Q: The target is a profilin-1-like protein from Mollusca, with this sequence: MSAKQTPTWEQYICALLEKGYVTRAAICSIKDGKRWAASPGFDVTAAEVMAIAAGFEDCGAKLREDGLCVGCAQYTLTRVNSTTMVGRSAASGSGCVIYRCCSCFVIGVYEDCACAGGCYNIITRMGDFLRYDGY

The starting minibinder is: NNSSEEEEKKELKKILVSKLDKIYKKAEDSGEKESLEKIKKIISLIDGFNAKQLQKVLNFFIFLSDESVDKETEKELRNIVNRVLEFAKGFANQ

A model of the two together, with the target as the first chain:
């Protein structure tokens, strides 16, 4: 996988954004935290992704202490299970949803709390789709 | 075994064309000329795809349509056509 977005991975990002619930999205490697694709300006770092990966393994213990950081924004971790991690920012009304596939994370950000449910649904649907497709 | 990639390709192509034909008919009914041309382009591109590529395009189509084209608005159908076309172009440029 090159460091640049591929045309096919870019279409997954476009699909996530087009429903109107997700304002920023990324798909990142679990192994090394590199972005396979991301919406413009969504600068999810490898360090952030590796912290997310660790958070799935310790049931969110460290992220609850340190905060969940995604694209330089900080959230309070509100939920984590084997496939899904959710963070919220009460101050801004924004939040994020992260789905763990076998080899990648699907990450989405909503900026209006009314979009939280829609963001959760589309991110988990994309995650299920990618997991079924061998990712 | 005598089951071949060619038989799988034929089956996947048939399924995908059937789903695209549903959108084609709706675009004809609404006069969406750009969508008609894009669907024709998609069909042309997938003719050269192997079974794995066809499966990926089909799976992406299913994701976009939430498993039903009949429920989608004209805007949503245009978005589906646009996303599938660009996705298919991505394979053609590999």
């Amino acid at each position: 996988m090159s460091a640049k977005q591929t045309p096919t991975w870019e279409q997954y990002i476009c699909a996530l954004l087009e429903k109107g619930y997700v304002t920023r999205a990324a798909i990142c490697s679990i192994k090394d935290g590199k972005r396979w694709a991301a919406s413009p300006g969504f600068d999810v770092t490898a360090a952030e992704v590796m912290a997310i990966a660790a958070g799935f393994e310790d049931c969110g213990a460290k992220l609850r202490e340190d905060g969940l950081c995604v694209g330089c924004a900080q959230y309070t971790l509100t939920r984590v299970n084997s496939t899904t991690m959710v963070g919220r920012s009460a101050a801004s009304g924004s939040g994020c949803v992260i789905y763990r596939c076998c080899s990648c994370f699907v990450i989405g950000v909503y900026e209006d709390c009314a979009c939280a449910g829609g963001c959760y649904n589309i991110i988990t649907r994309m995650g299920d789709f990618l997991r079924y497709d061998g990712y | 075994n005598n089951s071949s990639e060619e038989e799988e390709k034929k089956e996947l192509k048939k399924i995908l064309v059937s789903k695209l034909d549903k959108i084609y008919k709706k675009a004809e009914d609404s006069g969406e000329k750009e969508s008609l041309e894009k669907i024709k382009k998609i069909i042309s591109l997938i003719d050269g795809f192997n079974a794995k590529q066809l499966q990926k395009v089909l799976n992406f189509f299913i994701f976009l349509s939430d498993e039903s084209v009949d429920k989608e608005t004209e805007k949503e159908l245009r978005n589906i056509v646009n996303r599938v076309l660009e996705f298919a172009k991505g394979f053609a440029n590999q």

A: All structures and outcomes here are computed, not measured, and each effect comes from comparing predicted interfaces.

Q: What does E76R/R83I do to the starting binder?

A: The pair is predicted to bind better, and it becomes the working design. Both positions lie in the binder's helix 4. E76 has no steady contact, whereas R76 forms a salt bridge with target E18 and hydrogen-bonds to its backbone. I83 gives up the old arginine's salt bridge to E18 and hydrogen bond to target Q11, but still rests against target C14 and E18. Charge pairing thus seems to move to position 76 while a hydrophobic side chain does the packing, though neither substitution is tested alone.

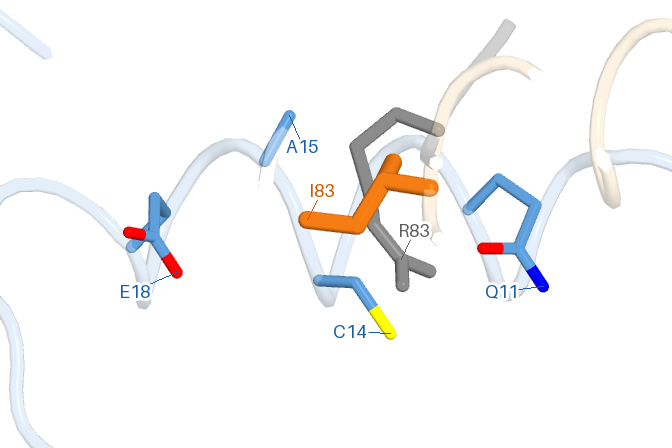
R83I beside target Q11, C14, A15 and E18, with the old side chain gray, the new one orange and target residues blue. Here and below, any dashes link polar atoms that lie close in one sampled model; the discussion ignores those that don't recur across predictions.

Q: What about F63Y/R76D?

A: Predicted binding is far worse, with no reliable placement of the binder. F63, in helix 3, sits against target A15, R125 and M126, where an added hydroxyl may fit poorly. Aspartate at 76 puts a negative charge where arginine pairs with target E18. Either could be responsible.

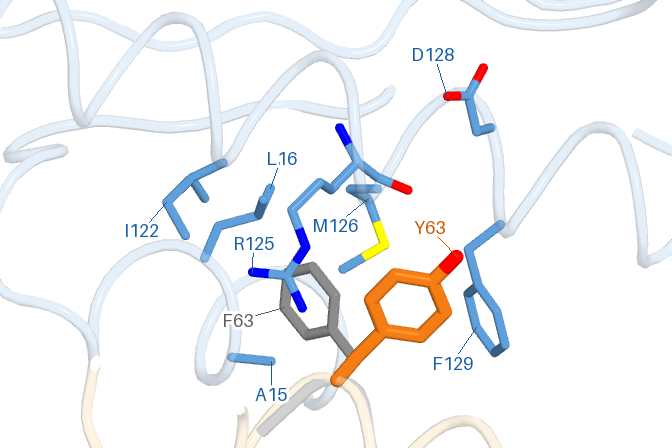
F63Y laid onto the earlier design's pose, near target A15, I122, R125, M126 and F129.

Q: How does F60A/F63L fare?

A: It is predicted to bind far worse, and the complex becomes uncertain. Binder F60, also in helix 3, covers target Q11, Y12 and A15. Replacing both rings with smaller side chains probably leaves the central packing surface underfilled.

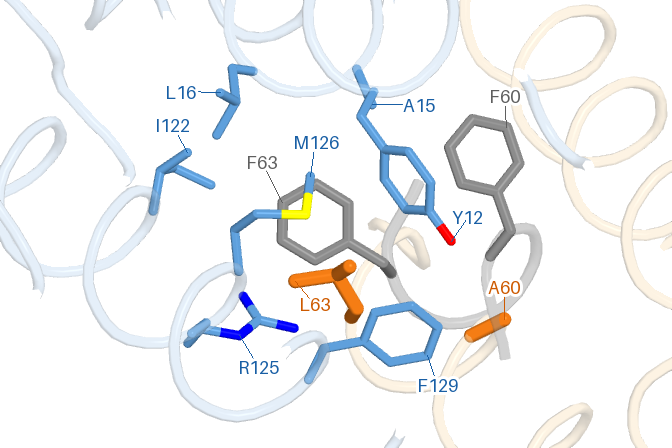
F60A/F63L among target Y12, A15, L16, I122, R125, M126 and F129.

Q: And F60N/L64R?

A: This round also gives far worse predicted binding, without a dependable arrangement of the chains. L64, in helix 3, touches target A15, and its backbone hydrogen-bonds to target K19. Polar and charged replacements for two hydrophobic residues would likely be costly to bury.

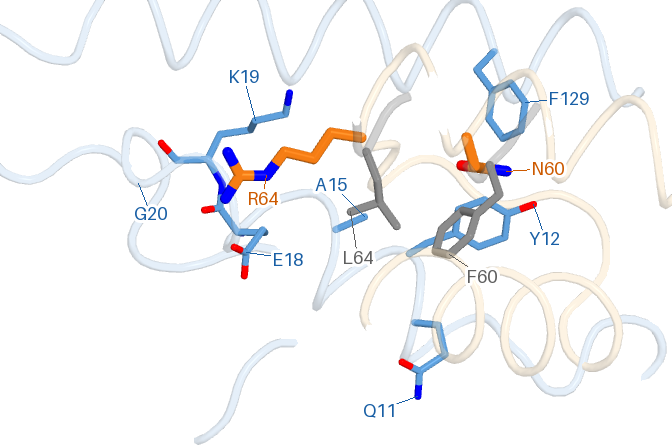
F60N/L64R laid onto the earlier design's pose, with target Q11, Y12, A15, E18 and K19.

Q: What happens with K56D/I62H?

A: The variant is expected to bind far worse, and its position on the target is unresolved. In helix 3, K56 lies against target D133, while I62 only grazes target R125. An aspartate might repel D133, and histidine makes position 62 more polar, but their effects cannot be separated.

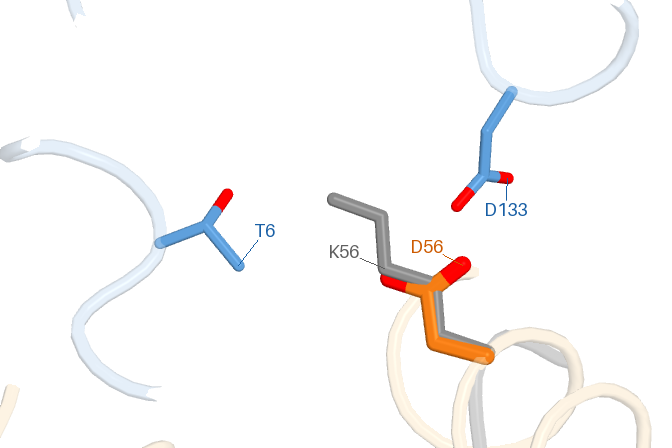
K56D laid onto the earlier design's pose, near target T6 and D133.

Q: What does L64Q do alone?

A: That single substitution makes predicted binding far worse, leaving no trustworthy complex. Glutamine is close to leucine in size, but its amide needs hydrogen-bond partners that the methyl group of target A15 cannot supply. This suggests that the position needs a nonpolar side chain.

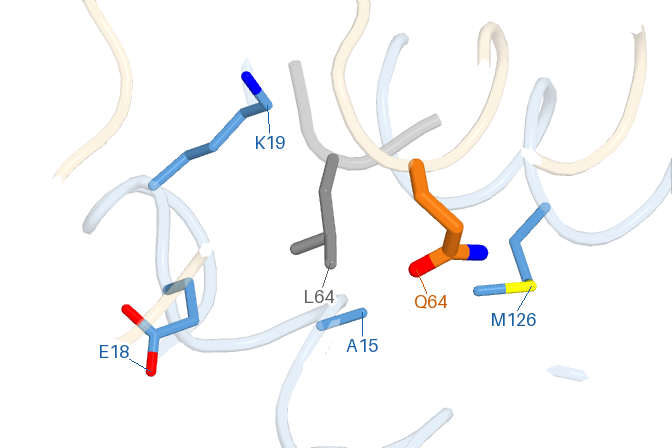
L64Q beside target A15, E18, K19 and M126.

Q: How about F63W/I83V?

A: The prediction is far worse binding, with no clear docking arrangement. Tryptophan may be too bulky for the space beside target A15, R125 and M126, while valine offers less surface to target C14 and E18. Keeping both residues hydrophobic is apparently not enough.

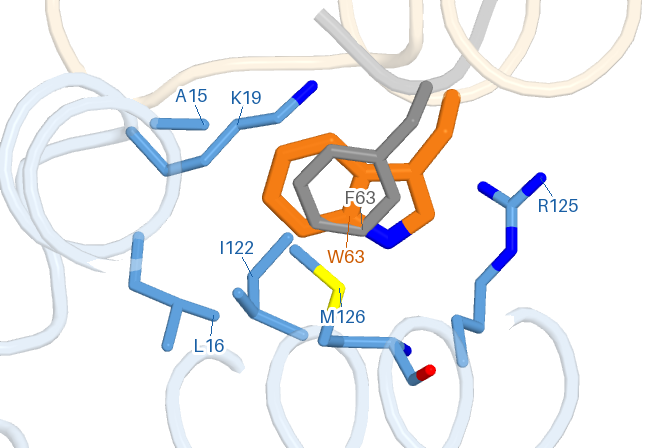
F63W among target A15, L16, K19, I122, R125 and M126.

Q: What comes of D66S?

A: It is predicted to bind better and joins the working design. In the binder loop after helix 3, aspartate forms salt bridges with target K19 and R125; serine hydrogen-bonds to both instead. Binder F63 gains packing against target K19 and I122, and a backbone hydrogen bond to K19 shifts from binder L64 to F63. A small, neutral residue may let this region settle more closely, outweighing the lost charge pairs.

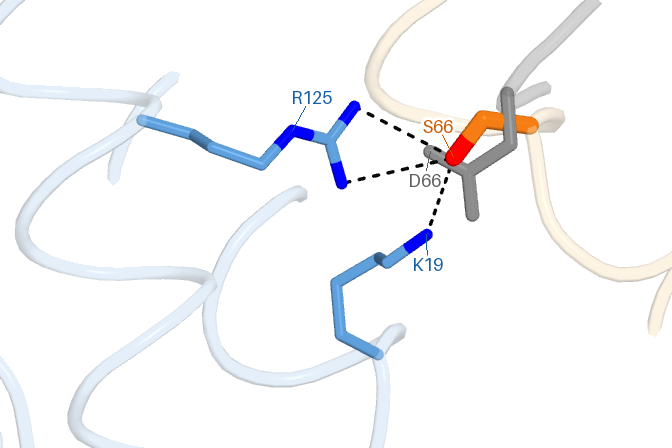
D66S with target K19 and R125.

Q: What is the result of S66D/F87Y?

A: Modelled binding is worse, so the working design keeps S66 and F87. In helix 4, Y87 retains the ring's contacts with target T8, Q11 and Y12 and adds a hydrogen bond to Y12. D66 regains its salt bridges, but binder F63 loses its packing against target K19 and I122. Undoing the previous round could explain the decline, so the tyrosine's own effect is unclear.

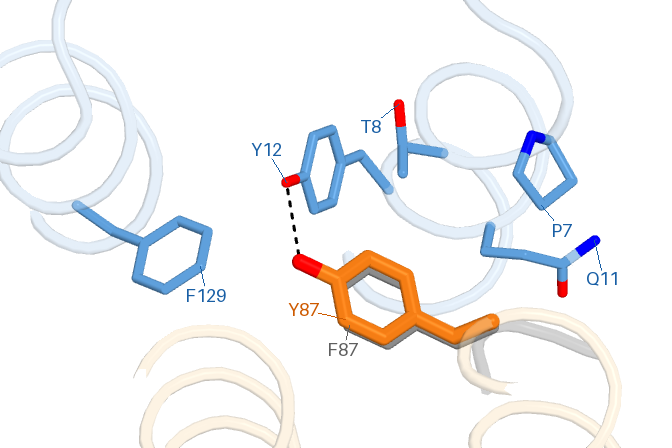
F87Y near target P7, T8, Q11, Y12 and F129.

Q: And L64N/E86Q?

A: Together they are predicted to bind far worse, and the binder cannot be placed with confidence. L64 now lies against target A15 and E18, and E86, in helix 4, against target Q11. Another amide at 64 is a plausible cause, given L64Q, though removing the charge at 86 may contribute.

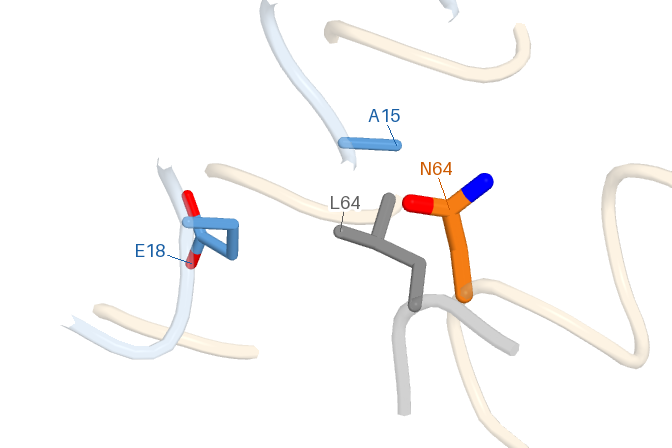
L64N beside target A15 and E18.

Q: What does L64D give?

A: Far worse predicted binding, again without a reliable structure for the complex. Aspartate removes leucine's hydrophobic surface from target A15 and would bring a negative charge near target E18. Both changes seem unfavorable here.

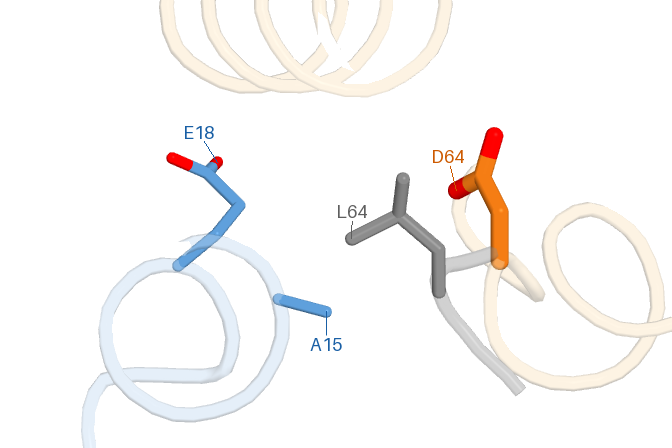
L64D laid onto the earlier design's pose, next to target A15 and E18.

Q: How does N59H turn out?

A: This substitution is predicted to bind better and is carried forward. N59, in helix 3, only brushes target F129. Histidine lies against target F129, Y132 and D133 and hydrogen-bonds to D133, so its polar ring appears to suit a patch that mixes aromatic and acidic groups. Nearby, binder Q55 gains contacts with target Y132 and D133, and binder K56 hydrogen-bonds to target Y135.

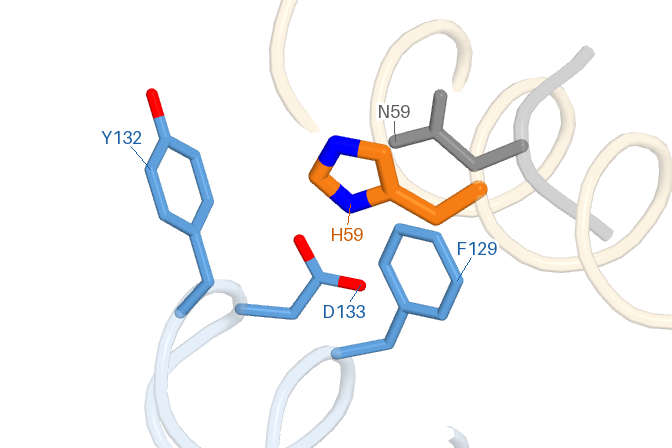
N59H with target F129, Y132 and D133.

Q: What about I62Q?

A: Binding is expected to be far worse, and no convincing complex emerges. In the working design, I62 now rests against target F129. A flexible amide is probably a poor replacement for branched hydrocarbon beside that ring.

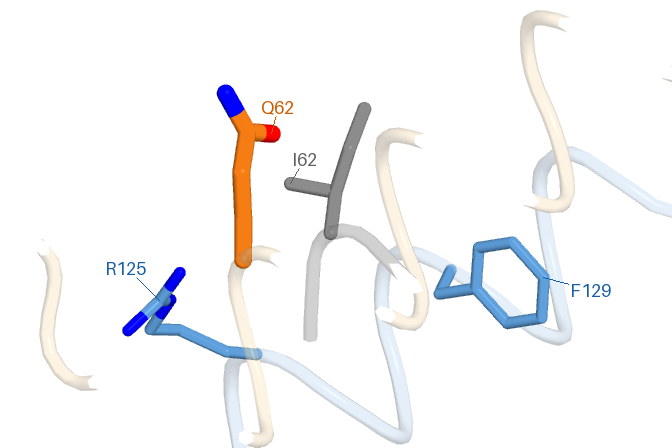
I62Q near target R125 and F129.

Q: What is the effect of E86K?

A: It is predicted to bind far worse. Lysine still touches target Q11, as glutamate does, so the local contact does not explain the result. Elsewhere, binder Q55 loses its contacts with target Y132 and D133, and binder K56 its packing against target Y135. The charge reversal may shift how the whole binder sits.

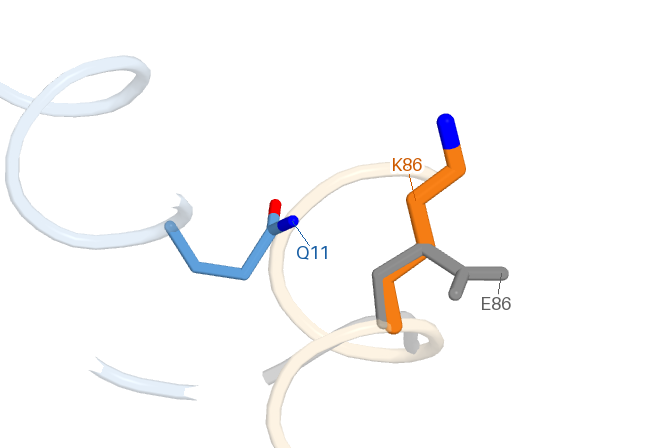
E86K beside target Q11.

Q: And the combination K56L/E86K?

A: Computed binding is far worse here too, with the binder's placement in doubt. Leucine cannot make the lysine side chain's hydrogen bond to target Y135. However, E86K alone already causes a large decline, so this round says little about L56.

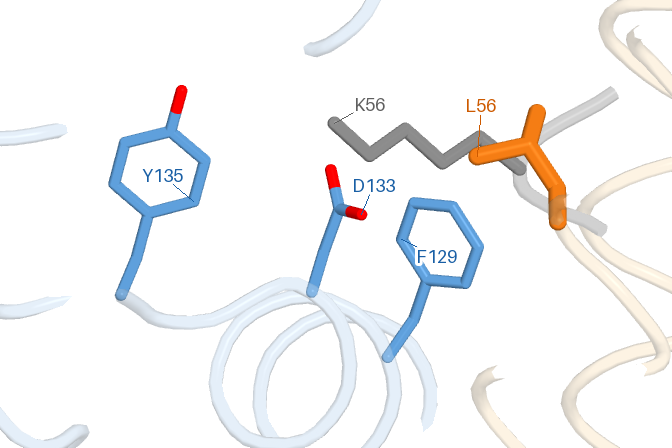
K56L near target F129, D133 and Y135.

Q: What happens with K56L/L85Y?

A: The pair is predicted to bind better, and both substitutions enter the working design. L56 stays against target D133 but lets go of target Y135. Position 85, in helix 4, has no steady target contact as either leucine or tyrosine. Binder K52 gains a hydrogen bond to the D133 backbone, binder L64 regains its backbone bond to target K19, and binder F87 trades target T8 for P7. A small repositioning may help, but the contacts give no clear explanation, and neither substitution can take the credit alone.

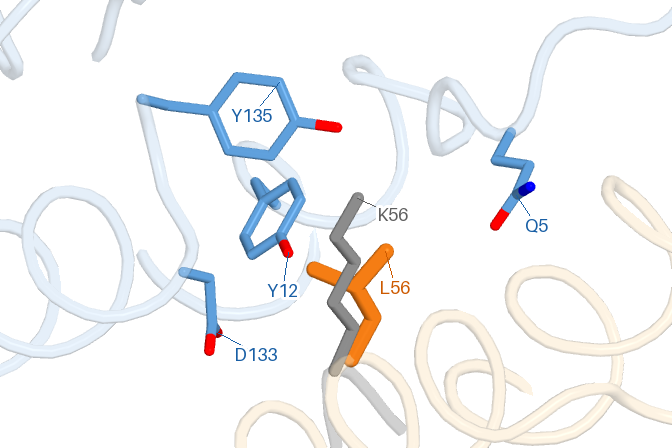
K56L with target Q5, Y12, D133 and Y135.

Q: How does Q55R/I62Q compare?

A: Its predicted binding is far worse, with no well-defined complex. Q55, in helix 3, hydrogen-bonds to target D133, and arginine could in principle pair with that acid. But I62Q again removes the hydrocarbon beside target F129, which may be enough to account for the loss.

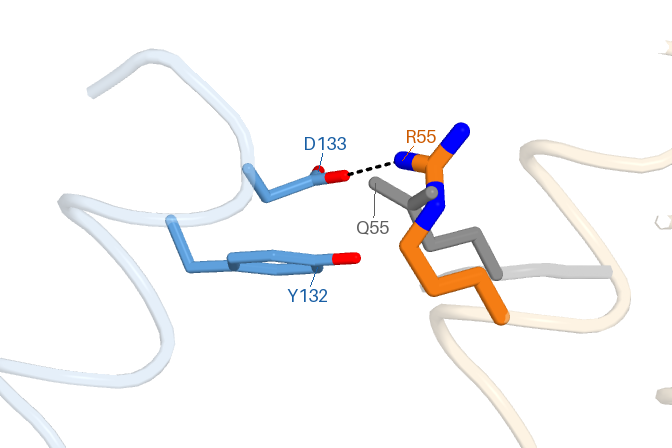
Q55R beside target Y132 and D133.

Q: What does S68F/F87A do?

A: It is predicted to bind far worse, and how the chains meet is uncertain. S68, in the binder loop, touches target K19, where phenylalanine may crowd the fit. Alanine at 87 removes the ring lying against target P7, Q11 and Y12. Either change could do the damage, and neither is kept.

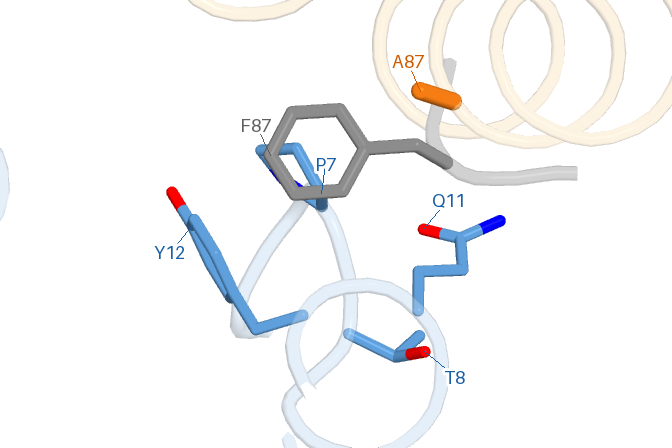
F87A near target P7, T8, Q11 and Y12.

Q: Which design is best overall?

A: The one carrying K56L/N59H/D66S/E76R/R83I/L85Y, which has a confidently modelled interface and is predicted to bind far better than the start. Its sequence is: NNSSEEEEKKELKKILVSKLDKIYKKAEDSGEKESLEKIKKIISLIDGFNAKQLQLVLHFFIFLSSESVDKETEKRLRNIVNIVYEFAKGFANQ

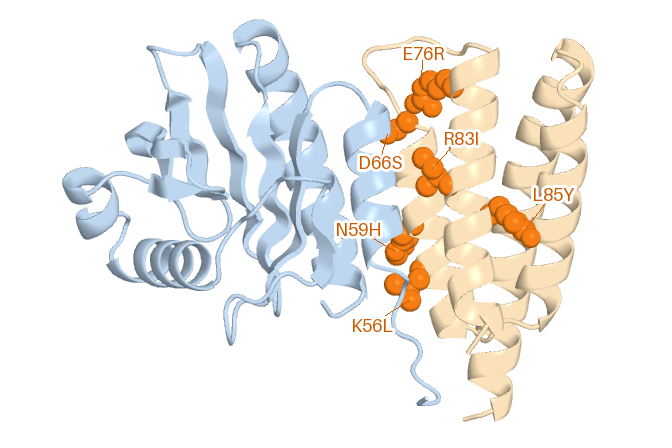
The whole final complex, with the target pale blue, the binder pale orange and side chains that differ from the start as orange spheres.

Q: What does this target want from a binder?

A: The predictions favor a hydrophobic center on binder helix 3: F60 against target Q11, Y12 and A15, I62 against F129, L64 against A15 and E18, and F63 between the target helices bearing A15 and M126. On helix 4, I83 covers target C14 and E18, and F87 meets target P7, Q11 and Y12. The case for nonpolar side chains is clearest at 62 and 64, since the phenylalanines change only in paired substitutions.

Around that center, the predictions favor a small hydrogen-bonding serine at 66 for target K19 and R125, and histidine at 59 for target F129, Y132 and D133. Binder L56, R76, I83 and Y85 are supported only as members of pairs, and R76 ends up near the like charge of target K19, without its earlier salt bridge.

They disfavor polar or charged residues at 64, glutamine at 62 and lysine at 86. Less directly, they caution against shrinking the rings at 60 and 87 or altering the one at 63. An extra salt bridge is no guarantee of better predicted binding, especially if nearby packing is lost.